The starting design was a 75-residue helical minibinder that lay against a bacterial ubiquitin-like domain-containing protein, with helix 1 across the target's strands and helix 3 along its loops.

Target sequence: MSKIDIFFQGEGLKDINYLEIDPDLTFGELKEIVHQKHGVPLDALVFVEDKREPVDEDAVVKDYVTAKGIKVHFHRRREVKVLVTFNGKTVEGEFPPATTVAMVRRWAAVSEFGMSEDEAGEHVLQIPGTHDRPSPNTHLGALEEGKRVVEFDLVADERVQGAPRCRG

Starting binder: NPVTREELEELLRMVRSYMRYLSDDPGAVERAWQKALAFADANKETLSARQMHRELSKLLRDFAKEVERAKEAAQ

Here is the predicted structure of the unmutated complex.
Amino acid sequence: MSKIDIFFQGEGLKDINYLEIDPDLTFGELKEIVHQKHGVPLDALVFVEDKREPVDEDAVVKDYVTAKGIKVHFHRRREVKVLVTFNGKTVEGEFPPATTVAMVRRWAAVSEFGMSEDEAGEHVLQIPGTHDRPSPNTHLGALEEGKRVVEFDLVADERVQGAPRCRG
Amino acid sequence: NPVTREELEELLRMVRSYMRYLSDDPGAVERAWQKALAFADANKETLSARQMHRELSKLLRDFAKEVERAKEAAQ
Repeated sequence: MSKIDIFFQGEGLKDINYLEIDPDLTFGELKEIVHQKHGVPLDALVFVEDKREPVDEDAVVKDYVTAKGIKVHFHRRREVKVLVTFNGKTVEGEFPPATTVAMVRRWAAVSEFGMSEDEAGEHVLQIPGTHDRPSPNTHLGALEEGKRVVEFDLVADERVQGAPRCRG
Repeated sequence: NPVTREELEELLRMVRSYMRYLSDDPGAVERAWQKALAFADANKETLSARQMHRELSKLLRDFAKEVERAKEAAQ
């Protein structure tokens, strides 16, 4: 009876966490374990991988796992508010917690700020007040940190553009 | 209150397992793993379990970015 690896994040658990569990557990039972060990709220919804809708908590974990394990997200809201600022202008959207940084970047750059696909590809999302640029496959739920809002600056990515930002 | 040996072993198992979850490239995983081991060894006498977890998580985020860039370069 082999245990499986569960990777998880969520409200109050910004950093990736992990457990080895019995694959016959339901997601509800998994949430109880994570609640006891890490304090995840019992009223949190459970999101699997990149799926936009939460999983049925009576569903059995092994039915969703791959040979490499499974990644799960705990978030009390079905949507996360996102603010993206570019050139002093801020746009707002609401997205499921499983929405990736890549999807937000494209929505902001193309749909809201009117960039071409090529221009959008030359920009990245950055955490305001820092130099931290979350990976494109990071979920919004992992960034929310209990604030119920995730904020980004949309900035030019000098690596993609190939030229120095500063010409001087 | 530096991280205990048992706590660090658990964290490193998580790190290696998650790197393998993120990437099918065994060379990239091995290089990232060696960075994580070097960091852990250099800092195990000064960082708590919580601090070590946070720092190793930063390495995992950096690795995830490298994986995504490698996918883009292959297109």

On binder helix 1, Ser17, Tyr18 and Tyr21 gathered around target Phe7, while on helix 3, His53, Ser57 and Arg61 met target Asp15. All structures and shifts in binding were computed, and none was measured. Each mutant was compared with its parent, the best design so far, and its changes were kept only if it ranked higher.

The first mutant combined p.Arg13Lys and p.Lys65Gln. Arg13 had grazed target Tyr18, while Lys65 had touched target Ser135 and hydrogen-bonded to the Arg133 backbone. Binding after these changes was predicted to be stronger, and both were kept. Lys13 rested on target Tyr18 and formed a salt bridge with Glu20, and Gln65 lay against target Pro136. The new charge pair may have helped, though neither change was tested alone.

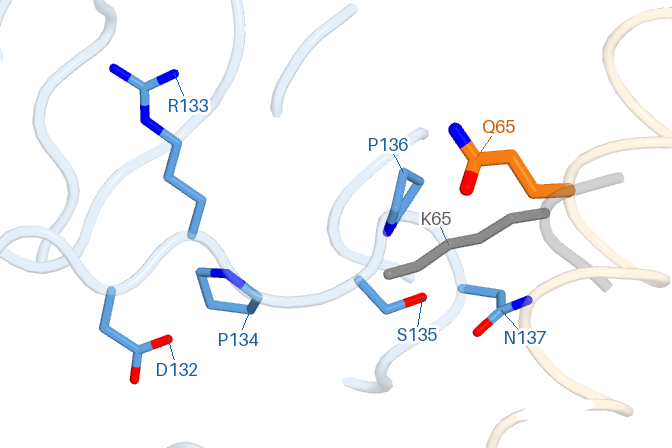
The p.Lys65Gln change near target Arg133, Ser135 and Pro136, with the old side chain gray, the new one orange and target residues blue. These views use one predicted model apiece and draw its polar contacts as dashes; the discussion ignores those that don't recur across predictions.

Next came p.Ser57Asn, p.Gln65Lys and p.Glu72Asp. Ser57 had touched target Asp15 and Gln65 target Pro136, while Glu72 had no regular partner. The trio seemed to leave predicted affinity intact, so the parent stayed. Asn57 and Lys65 hydrogen-bonded to the target backbone at Ile16 and Arg133, respectively, and Asp72 paired with target Arg105. The added contacts brought no evident net benefit.

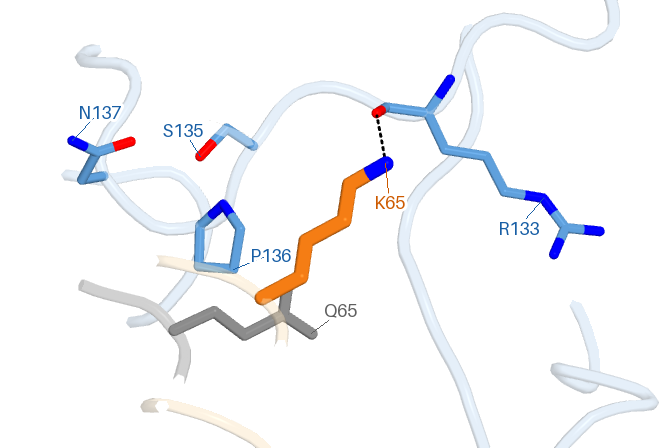
The p.Gln65Lys change beside target Arg133 and Pro136.

The changes p.Ser57Tyr and p.Gln65Ser replaced the same neighbors of target Asp15 and Pro136. This mutant was predicted to associate far less readily than the parent. Tyr57 reached target Gln9, Asp15 and Ile16, while Ser65 only brushed target Asn137. The ring may have been too bulky, or the lost proline contact may have mattered.

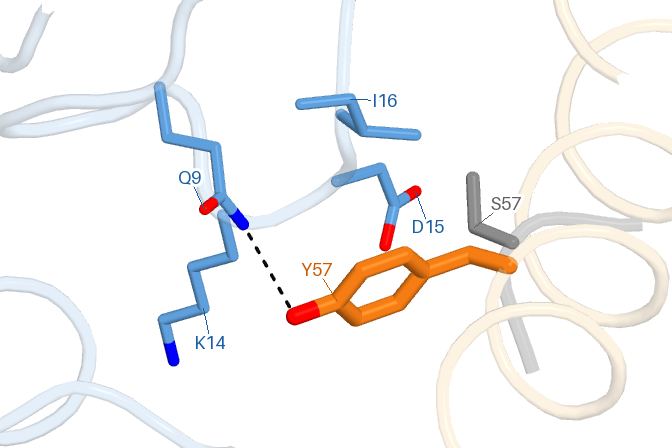
The p.Ser57Tyr change among target Gln9, Asp15 and Ile16.

Another mutant joined p.Ser57Asn and p.Glu72Asp with p.Arg61Gly, removing an arginine that had bonded to target Asp15 and Asn137. Modelled binding was stronger, and this became the parent. The binder shifted: its Arg54 now paired with target Asp15, Asn57 bonded to the target's Ile16 backbone, and Asp72 bridged to target Arg105 and Arg106. Losing the long side chain may have allowed this reseating, although the earlier mutant with Asn57 and Asp72 also differed at position 65.

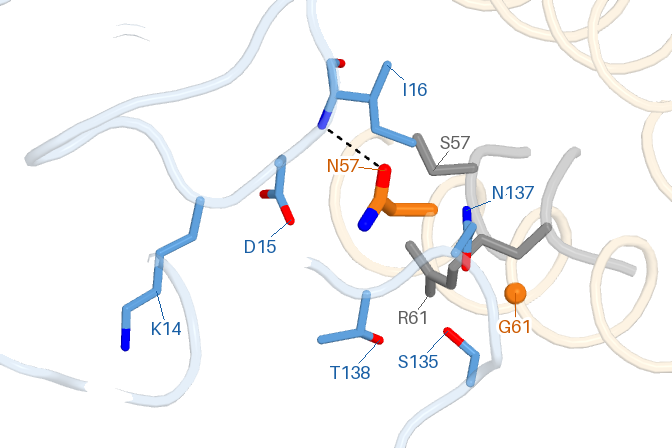
The p.Arg61Gly and p.Ser57Asn changes near target Asp15, Ile16 and Asn137.

Then came p.Asp24Gln, p.Asp72Thr and p.Gln75Gly. Asp24 had paired with target Lys68, Asp72 with the two target arginines, and Gln75 had touched target Glu117. The set seemed to diminish predicted affinity. Of the new residues, only Thr72 held a contact, with target Gly121. Neutralizing two acids that faced positive charges was a plausible cost.

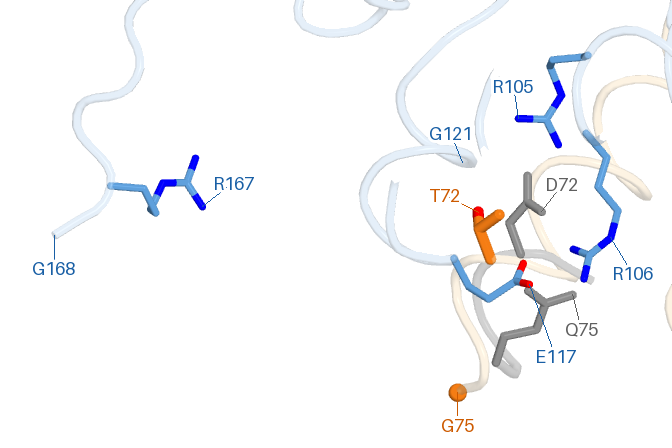
The p.Asp72Thr and p.Gln75Gly changes near target Arg105, Arg106 and Glu117.

The changes p.Arg20Lys, p.Leu60Arg and p.Gly61Ser altered residues that had only skimmed the target, around Lys68, Ile16 and the Ser135 loop. The mutant was expected to associate far less readily. Arg60 hydrogen-bonded to target Asn137, but binder His53 lost hold of target Asp15 and Ile16. Extra bulk midway along helix 3 may have disturbed its seating.

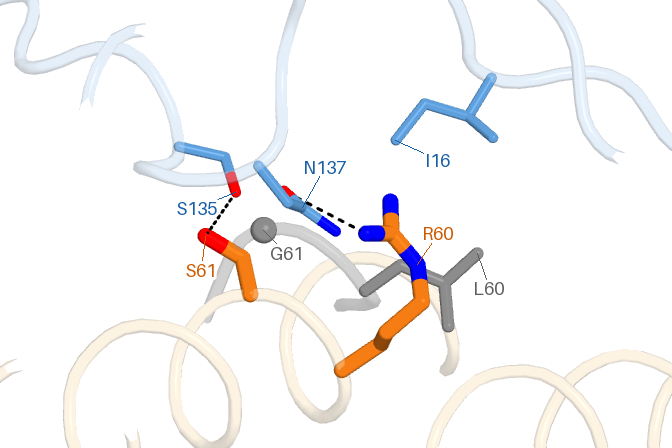
The p.Leu60Arg and p.Gly61Ser changes beside target Ile16, Ser135 and Asn137.

With p.Arg54Ser and p.Asn57Ser, two side chains that had gripped target Asp15 and Ile16 were shortened. Predicted binding was weaker. Both serines stayed near target Asp15, but the salt bridge and backbone hydrogen bond disappeared. Serine probably lacked the charge and reach that suited this loop.

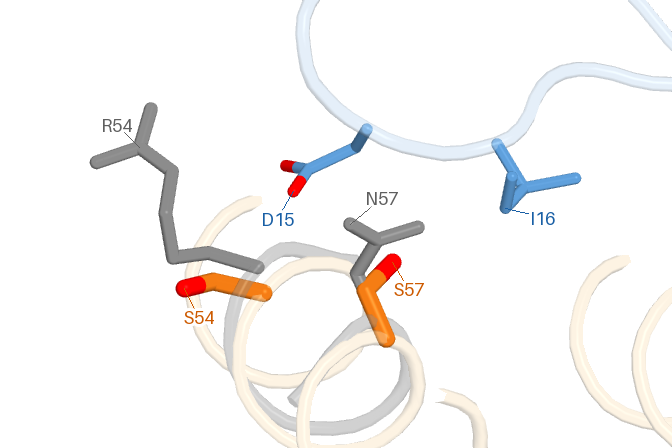
The p.Asn57Ser and p.Arg54Ser changes at target Asp15 and Ile16.

The next pair was p.Glu68Lys and p.Ala74Met. Glu68 had bridged to target Arg105 and Arg106 and touched Pro136, whereas Ala74 had no stable contact. The pair seemed to diminish predicted affinity sharply. Neither new residue engaged the target. Placing a positive charge near two arginines was the likeliest problem.

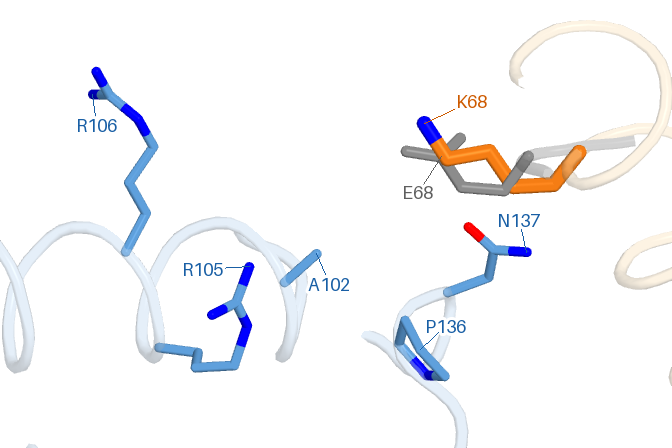
The p.Glu68Lys change near target Arg105, Arg106 and Pro136.

The changes p.Lys13Val and p.Asp24Gln replaced the charged partners of target Glu20 and Lys68. This mutant was computed to associate less readily than the parent. Val13 still leaned on target Tyr18, but both salt bridges were gone, suggesting that at least one had been useful.

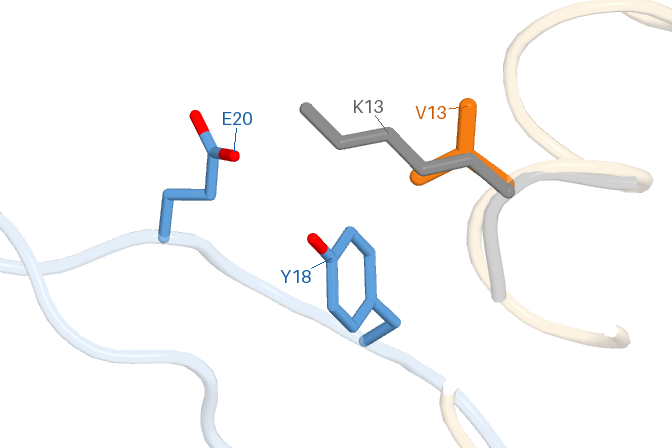
The p.Lys13Val change beside target Tyr18 and Glu20.

Another mutant carried p.Glu68Gln and p.Arg69Tyr. Glu68 had paired with the target arginines, and Arg69 had bridged to target Asp157 while sitting near the like-charged Arg159. Binding was predicted to be stronger, and both changes were carried forward. Gln68 retained only target Pro136, while Tyr69 hydrogen-bonded to target Asp157 and Arg159 and covered Val160. Relief of repulsion and added packing may have outweighed the lost salt bridges.

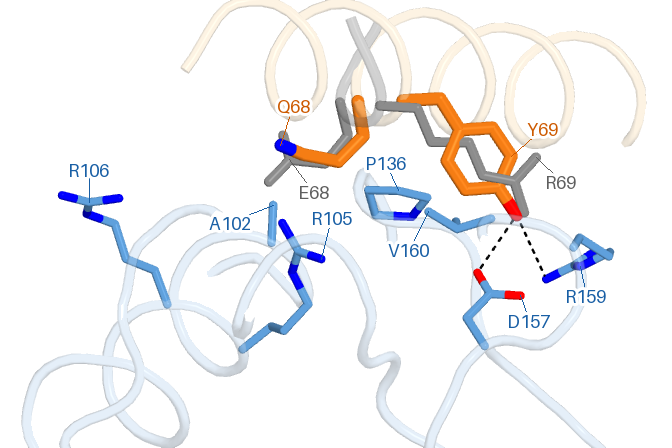
The p.Arg69Tyr and p.Glu68Gln changes among target Pro136, Asp157, Arg159 and Val160.

Next were p.Arg20Pro and p.Asn57His. Arg20 had grazed target Lys68, and Asn57 had hydrogen-bonded to target Asp15 and Ile16. Together they seemed to reduce predicted affinity greatly. The binder could not be placed reliably, leaving no contacts to interpret. Proline lacks a backbone amide hydrogen and may have disrupted helix 1, though histidine could also have contributed.

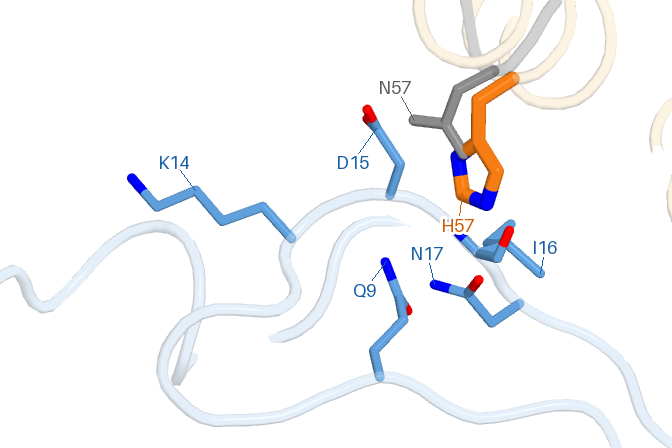
The p.Asn57His change near target Asp15 and Ile16, with the mutant laid onto the parent's pose.

The changes p.Leu60Gln and p.Asp72Thr replaced a leucine that had brushed target Ile16 and Asn137 and an aspartate paired with target Arg105. The mutant was predicted to associate less readily. Gln60 found no lasting partner, and Thr72 only skimmed target Glu117. As in the earlier Thr72 mutant, the missing salt bridge was a reasonable suspect.

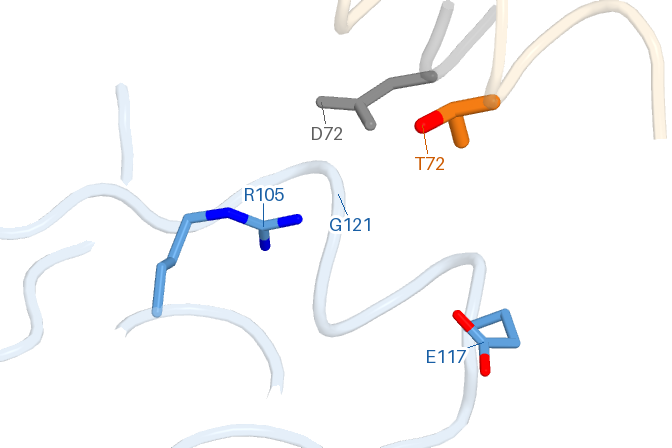
The p.Asp72Thr change near target Arg105, Glu117 and Gly121.

On helix 1 came p.Ser17Arg and p.Tyr18Phe. Both old residues had touched target Phe7, and the binder's tyrosine had also hydrogen-bonded to target Asn137. Computed binding was about the same, so the parent stayed. Arg17 gained salt bridges to target Asp5 and Glu20, while Phe18 kept the ring's packing without the hydrogen bond. Gain and loss may have cancelled, or both may have been small, since exposed polar groups give up water to pair.

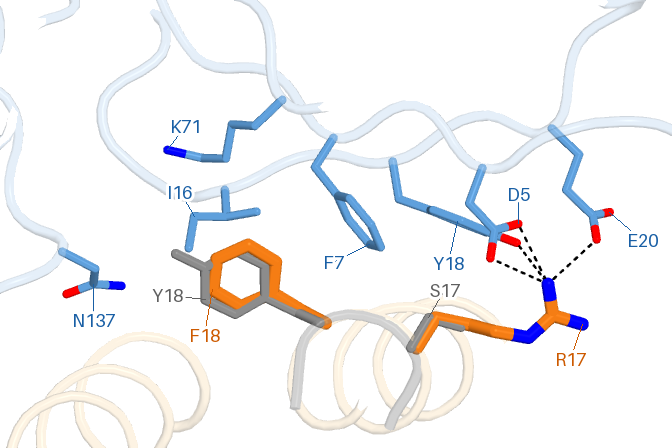
The p.Tyr18Phe and p.Ser17Arg changes among target Asp5, Phe7, Glu20 and Asn137.

The pair p.Leu22Met and p.Ala64Lys altered a leucine at the fringe of target Lys68 and an alanine set against target Asn137. It seemed to lower predicted affinity steeply. Met22 made no stable contact, and although Lys64 still met target Asn137, binder Tyr18, Gln68 and Tyr69 each lost an interaction. The long lysine may have wedged helix 3 away.

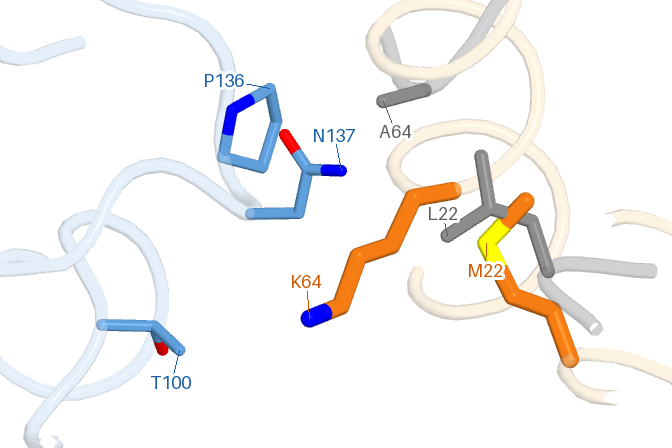
The p.Ala64Lys and p.Leu22Met changes, with target Pro136 and Asn137.

Then came p.Tyr21Arg and p.Gln65Glu. Tyr21 had nestled against target Phe7 and the stretch from Lys68 to Lys71, and Gln65 against target Pro136. The mutant was expected to associate far less readily. Arg21 paired with target Glu49 and Glu65 with target Arg159, but the packing on target Gly69 through Lys71 vanished. New salt bridges apparently could not replace a well-fitted ring.

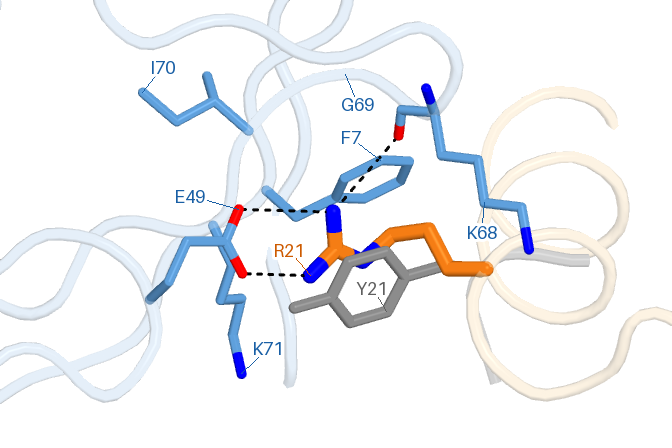
The p.Tyr21Arg change among target Phe7, Glu49 and Lys68 to Lys71.

The changes p.Asn57His and p.Ala64Ile enlarged residues that had met target Asp15 and Ile16, and target Asn137, respectively. Modelled binding was much weaker. His57 kept the hydrogen bond to target Ile16 but lost the one to Asp15, and Ile64 moved onto target Ser135. Crowding was plausible at either site, given the earlier mutants with large residues there.

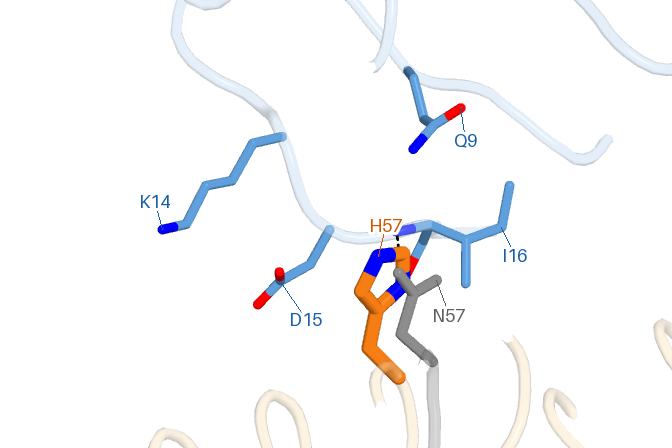
The p.Asn57His change beside target Asp15 and Ile16.

The changes p.Tyr21Asp and p.Asp24Gln removed the ring on target Phe7 and the acid paired with target Lys68. They seemed to diminish predicted affinity severely. No dependable arrangement of the complex emerged, but losing both packing and a salt bridge may have unmoored this end of helix 1.

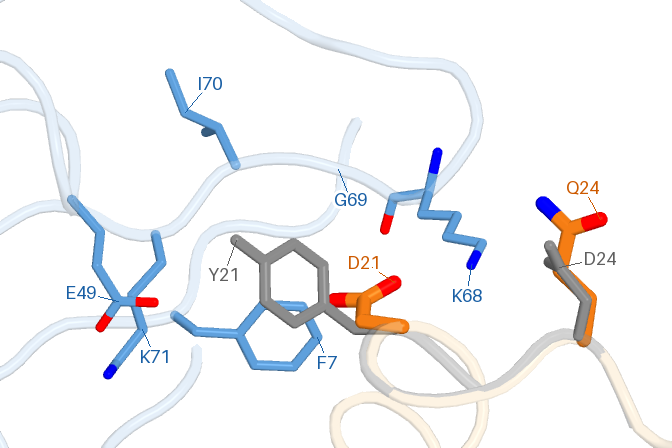
The p.Tyr21Asp and p.Asp24Gln changes near target Phe7 and Lys68, with the mutant laid onto the parent's pose.

The best design overall carried p.Arg13Lys, p.Ser57Asn, p.Arg61Gly, p.Lys65Gln, p.Glu68Gln, p.Arg69Tyr and p.Glu72Asp. Its interface was modelled with confidence, and it was predicted to bind far better than the start.

Final binder: NPVTREELEELLKMVRSYMRYLSDDPGAVERAWQKALAFADANKETLSARQMHRELNKLLGDFAQEVQYAKDAAQ

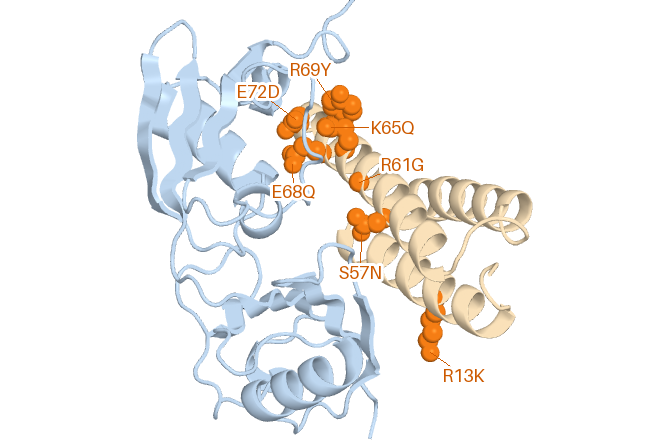
The whole final complex, with the target pale blue, the binder pale orange and side chains that differ from the start as orange spheres.

On binder helix 1, the predictions favored aromatic rings at positions 18 and 21 against target Phe7, flanked by Lys13 and the loop residue Asp24 to complement target Glu20 and Lys68. On helix 3, they favored His53, Arg54 and Asn57 around target Asp15 and Ile16, small residues at 61 and 64, and neutral glutamines at 65 and 68 over target Pro136. Farther along, they preferred Tyr69 by the opposite charges of target Asp157 and Arg159, and Asp72 facing target Arg105.

They disfavored large rings at binder position 57, bulk at 64, a positive charge at 68, charged replacements for Tyr21 and proline within helix 1. Because the changes came in groups, each preference remained an inference, but together they suggested that fitting both helices to the surface counted for more than adding salt bridges.